The target is a plasmid stabilization protein from an unclassified member of the Bacteroidota.

Target sequence: MELIVNGQFYRDISNYTNHHLLGEINKAMSVVENSQNINQIQYLKKLAQYKIHYRIQVANDYRIGIIIRGNTVWFARFGHRNIFYKKLFP

Starting minibinder sequence: MEELLEKLARRVAEIFKEFNGDFRAVRVDTNGNSLVFEFEASDSSFALKALHQLVEAVFEQLSPKERERIKSFEIRIYKQDGKTFYKFEAQFQ

Computed backbone of the complex, before any changes:
């Protein structure tokens, strides 16, 4: 699938320096990059009340917010589960 | 604007050389108010790390005042002819 990383997602992940967490984000992006369709993306869950908004769980307590249209995945937001749904995404 | 973009493009090109030829199809362009760089790589873990380093190097070349001139930027990862491309584009104002 094609990936688009917006500036806000880049800024969100730039707040973190933990190598394990950054490695897990990289793995999640690699999985999406190498997937043919959404059914191959692990730890993916659709957001309730939204048609094209999903999250990927990373390192248990973190979430990547993505928007999927056709074969293109938009990486929109990243954060800890405690603030992700309330303040960041959708 | 041209001098700033040319400075950034030169810095990106220097960093590409430091990766010791691990990148293919390397492109660094300036066009009006934009900076673009792109490369092909087969190892996504390495490519994403390198992409991060390149983007950070661009930001490091900018004074705080120059960073305010960034209108937007985007990273695109796409496949073409069985190859994966990693592209950065920043628009300035």
């Amino acid at each position: 699938m094609e990936l688009i990383v917006n500036g806000q997602f880049y800024r969100d992940i730039s707040n973190y320096t933990n190598h394990h967490l950054l490695g897990e984000i990289n793995k999640a992006m690699s999985v999406v990059e190498n997937s043919q369709n959404i059914n191959q993306i692990q730890y993916l869950k659709k957001l309730a009340q939204y048609k094209i908004h999903y999250r990927i769980q990373v390192a248990n307590d973190y979430r990547i917010g993505i928007i999927i249209r056709g074969n293109t995945v938009w990486f929109a937001r990243f954060g800890h589960r405690n603030i992700f749904y309330k303040k960041l995404f959708p | 604007m041209e001098e700033l973009l040319e400075k950034l493009a030169r810095r990106v090109a220097e960093i590409f050389k430091e990766f010791n030829g691990d990148f293919r199809a390397v492109r660094v362009d300036t066009n009006g108010n934009s900076l673009v760089f792109e490369f092909e790589a087969s190892d996504s873990s390495f490519a994403l790390k390198a992409l991060h380093q390149l983007v950070e190097a661009v930001f490091e070349q900018l004074s705080p005042k120059e960073r305010e001139r960034i209108k937007s930027f985007e990273i695109r990862i796409y496949k073409q002819d069985g190859k994966t491309f990693y592209k950065f584009e920043a628009q300035f104002q």

Every structure and binding outcome described here is computed rather than measured.

The first variant is E74F/K79Y, on the binder's third strand, where E74 rests against target I4 and K79 grazes target E33 and N34. The predicted interface after these edits is far less stable. No reliable pose emerges, and the effects of the two aromatic replacements cannot be separated.

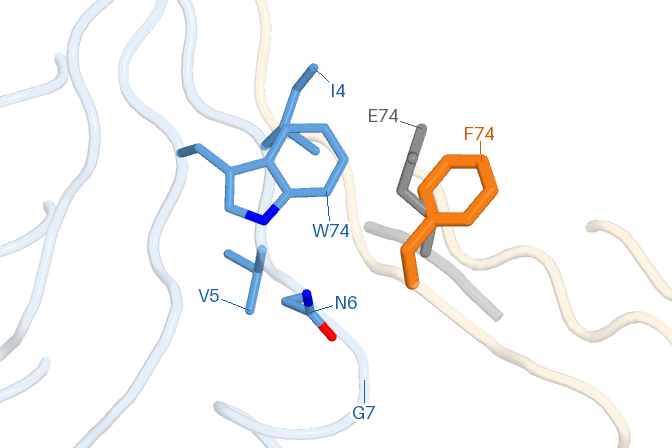
E74F beside target I4, V5 and W74, with the old side chain gray, the new one orange and target residues blue. Only one of the repeated predictions is pictured each time, with dashes for its possible hydrogen bonds; the text counts only contacts that most of the models share.

E56V/R76T replaces a glutamate hydrogen-bonded to target Y10 and an arginine that lies against target I4 and forms a salt bridge with E2. This form of the binder is predicted to grip far less tightly. Its placement is uncertain, perhaps because neither new side chain can reproduce those polar links.

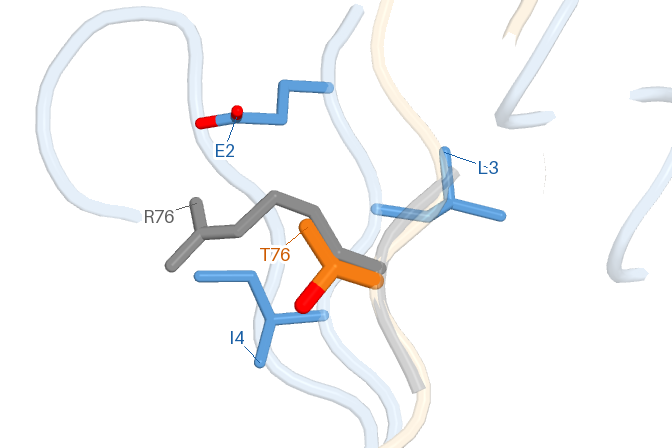
R76T with target E2, L3 and I4.

V55I enlarges a residue on the binder's second helix that touches target Y10. The edit is expected to leave the binder binding more tightly. Isoleucine meets the same tyrosine, and its extra carbon may fill the space beside the ring better. This variant becomes the parent sequence.

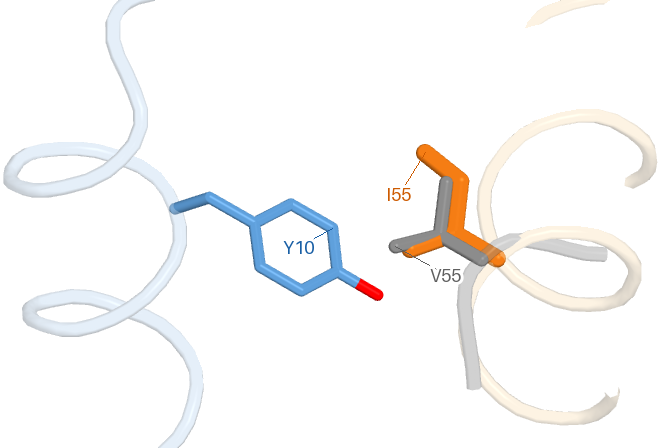
V55I with target Y10.

K79Y alone changes the lysine that brushes target E33 and N34. When it is introduced, the modelled complex is far weaker. No dependable pose remains, suggesting that a flexible cation suits the neighborhood of E33 better than a bulky ring. This edit could also account for the first variant's result.

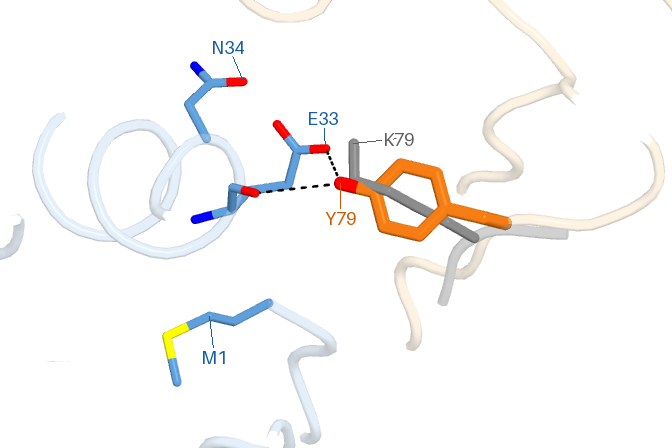
K79Y with target M1, E33 and N34.

S44K/E74R alters a loop serine hydrogen-bonded to target S30 and a glutamate that now only skims target I4 and V5. The computed interface is less stable. K44 forms a salt bridge with target E33 and R74 meets target I4 and W74, but binder L48 leaves target N26 and M29, and binder I77 leaves E33. The lost packing may outweigh the gains.

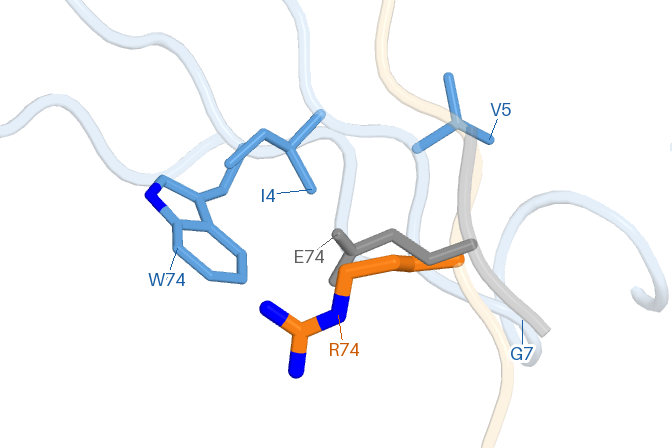
E74R with target I4, V5 and W74.

E56V/Y78D replaces the hydrogen-bond partner of target Y10 and a tyrosine lying against target E2. The predicted grip of this form is much looser. It has no well-defined pose. Aspartate may repel E2, although E56V could also be responsible.

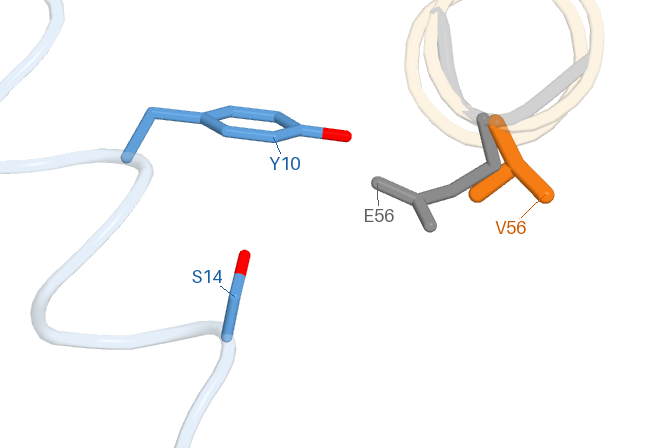
E56V, laid onto the parent's pose, with target Y10 and S14.

E56D shortens the side chain bonded to target Y10 while keeping its charge. By prediction, it leaves the binder binding far less tightly. The hydrogen bond survives, so the contacts do not explain the drop; aspartate's poorer fit in helices is one possibility.

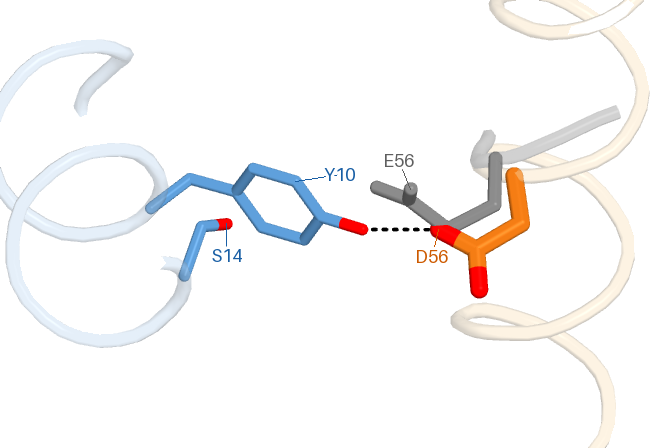
E56D with target Y10 and S14.

In I75V/Y86W, the old isoleucine pairs with the backbone of target V5 and touches V5 and Y10, while the old tyrosine lies against target E33 and hydrogen-bonds to it. With both edits, the computed complex is far weaker. The binder cannot be placed reliably, possibly because tryptophan is bulkier and lacks the tyrosine hydroxyl.

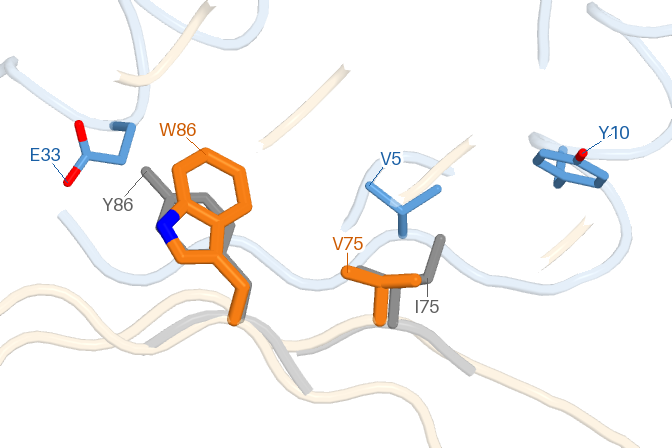
I75V/Y86W with target V5, Y10 and E33.

I75V alone trims the side chain touching target V5 and Y10. The modelled interface is about as stable as before. Valine keeps these contacts and the backbone bond; binder L48 gains target S30, while binder E56 and F59 lose Y10. This points to Y86W as the likelier liability in the preceding pair. The parent sequence keeps I75.

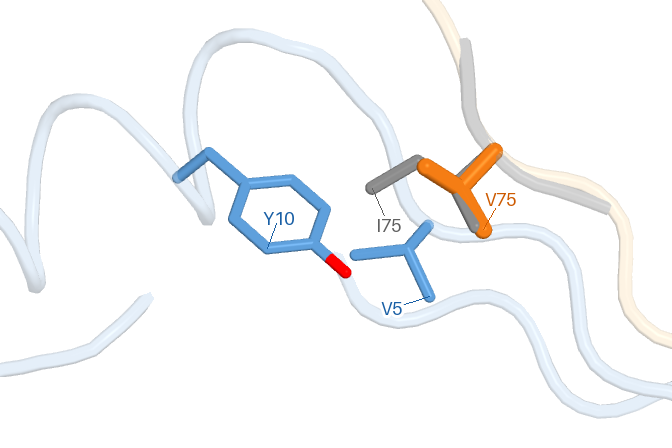
I75V with target V5 and Y10.

E74M removes the charge from a residue at the fringe of target I4 and V5. This form is predicted to grip about as tightly, and is not carried forward. Methionine makes the same glancing contacts, so hydrophobicity alone seems to add little here.

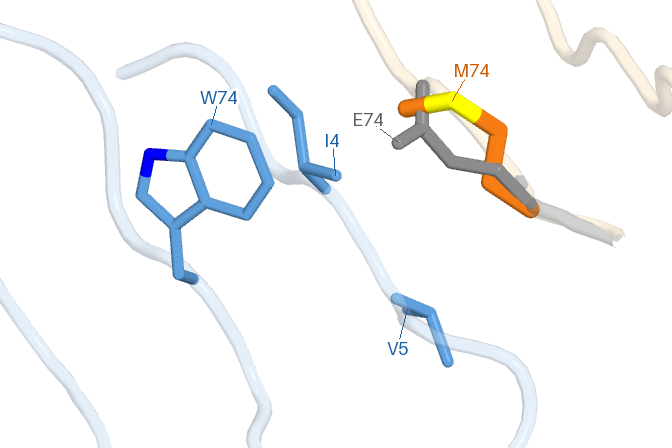
E74M with target I4, V5 and W74.

F73Q replaces a phenylalanine whose backbone bonds to target G7 and which nestles against G7, Y10 and R11. The edit is expected to leave binding far weaker. No credible pose is found, plausibly because a polar amide cannot replace the ring's broad nonpolar face.

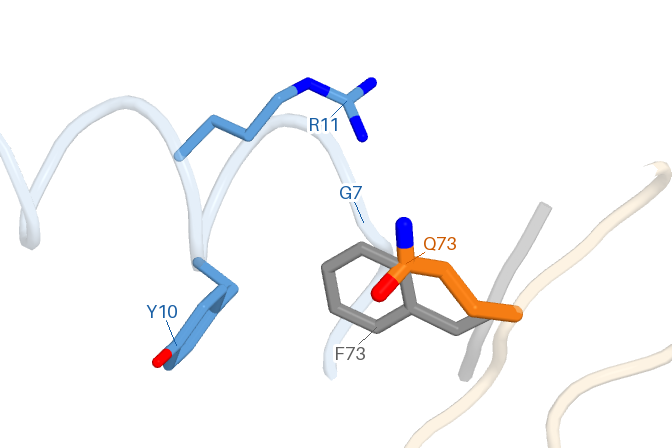
F73Q with target G7, Y10 and R11.

F73M puts a flexible, nonpolar side chain in place of that ring beside target G7, Y10 and R11. When it is introduced, the predicted complex is far weaker. The pose is again unresolved, suggesting that this site needs a flat aromatic shape as well as hydrophobicity.

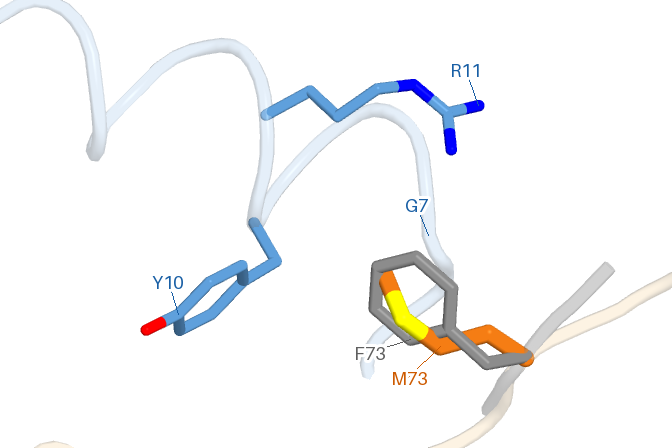
F73M with target G7, Y10 and R11.

S72D adds a charge at a third-strand position with no lasting target contact. The computed interface is about as stable, and the parent sequence keeps serine. Aspartate also stays clear of the target, which probably explains the indifference.

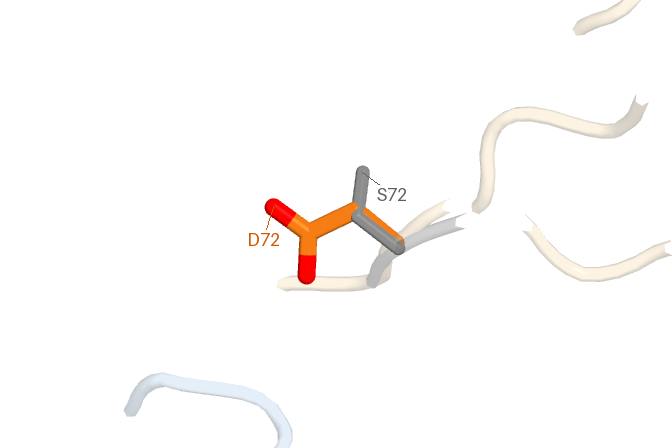
S72D, with no target residue near enough to draw.

K49E/E74H reverses the charge of a helix residue that grazes target N26 and replaces the glutamate skimming target I4 and V5. This form is predicted to grip far more tightly, and it becomes the parent sequence. H74 settles against I4, E49 has no persistent contact, and the pose shifts. Binder F46 now lies against target L3 and M29 and makes a backbone hydrogen bond to E33, while binder S44, L48 and F59 give up target S30, M29 and Y10, respectively. The new seating of F46 may underlie the gain, but neither edit can be credited alone.

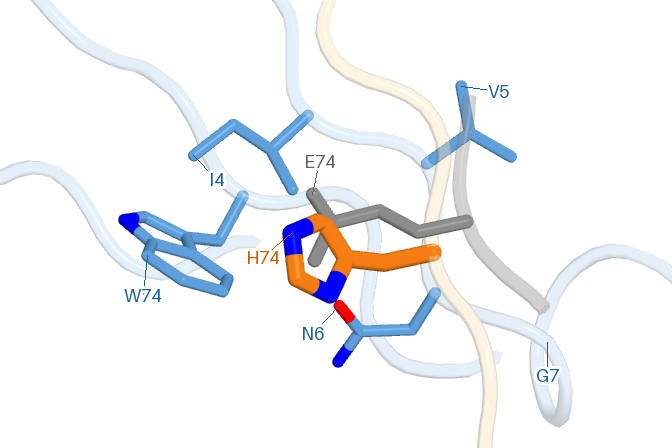
E74H with target I4, V5 and W74.

F73N/I77H changes two residues that pair with the target backbone, at G7 and L3 respectively. F73 also lies against target G7 and Y10, and I77 against L3. The edits are expected to leave the binder binding far less tightly. No trustworthy pose results, consistent with polar groups being poor substitutes at these packing sites.

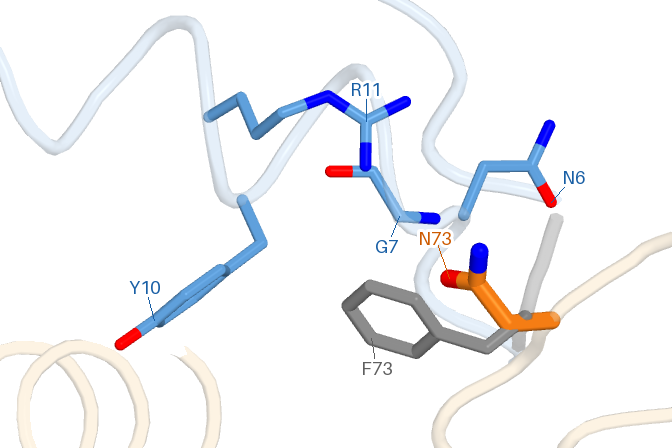
F73N with target G7, Y10 and R11.

F59L shrinks a helix residue that no longer has a steady hold on the target. With this edit, the modelled complex is far weaker. Leucine makes no lasting contact either, so the contacts offer no explanation; the ring may support the binder's own fold.

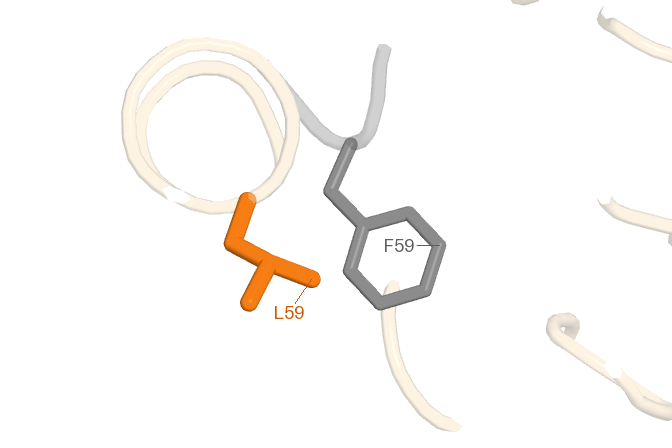
F59L, with no target residue near enough to draw.

I75V returns in the current parent sequence, where I75 makes only its backbone bond to target V5. The predicted interface is about as stable, and the edit is not retained. The bond persists and binder F46 gains packing against target E33, so isoleucine's extra carbon appears dispensable.

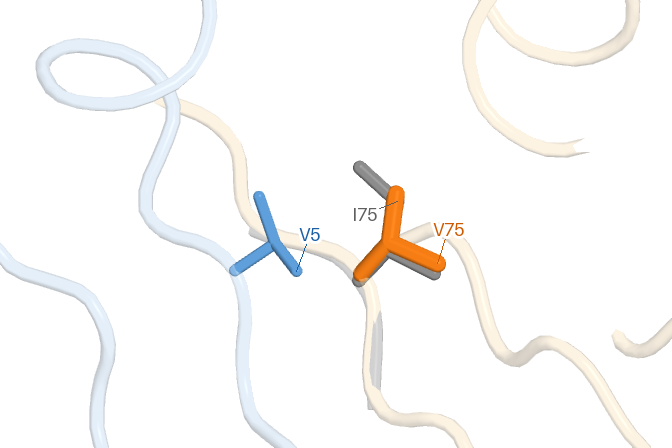
I75V with target V5.

E56D/I75V shortens both the partner of target Y10 and the residue paired with target V5. The computed grip of this form is far looser. D56 loses Y10, and binder F46 loses target L3, M29 and E33. V75 keeps its backbone bond and touches V5 and Y10, while binder L48 and I77 regain target M29 and E33, respectively. Since I75V alone is tolerated, E56D is the likely cause.

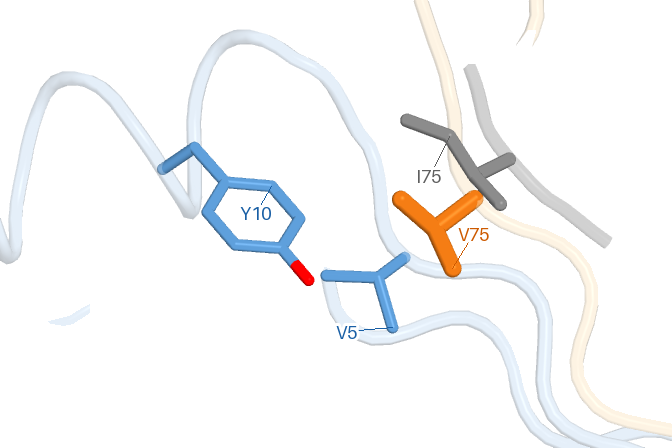
I75V with target V5 and Y10.

The best design overall is K49E/V55I/E74H, which has a confidently modelled interface and is predicted to bind far more tightly than the start.

Final sequence: MEELLEKLARRVAEIFKEFNGDFRAVRVDTNGNSLVFEFEASDSSFALEALHQLIEAVFEQLSPKERERIKSFHIRIYKQDGKTFYKFEAQFQ

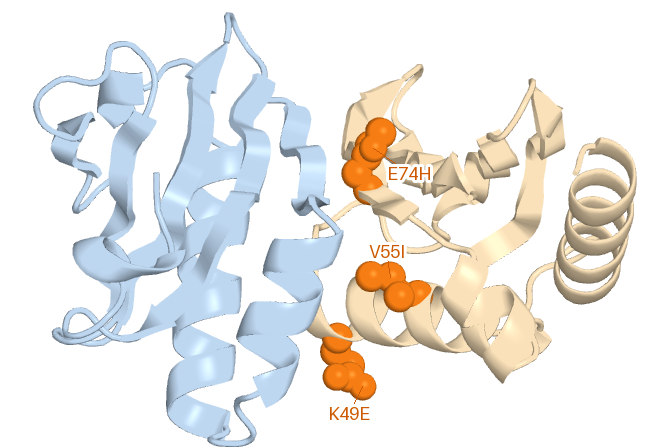
The whole final complex, with the target pale blue, the binder pale orange and side chains that differ from the start as orange spheres.

The predictions favor a binder whose third strand pairs with the target backbone, joining binder F73, I75 and I77 to target G7, V5 and L3. Position 73 appears to need its aromatic ring, whereas 75 accepts isoleucine or valine. Binder H74 lies against target I4, and is favored in combination with E49. Binder R76 and K79 offer positive charges to target E2 and E33, with binder Y78 also resting on E2.

From the second helix, target Y10 takes hydrogen bonds from binder H52 and E56, and prefers isoleucine to valine at binder position 55. Nonpolar side chains complete the interface: binder F46 on target L3 and M29, binder L48 on target I13, I25 and N26, and binder L51 on target V5.

The predictions disfavor aspartate at binder position 56, glutamine or methionine at 73, tyrosine at 79 and probably tryptophan at 86. They also favor keeping F59, even though it makes no steady contact with the target.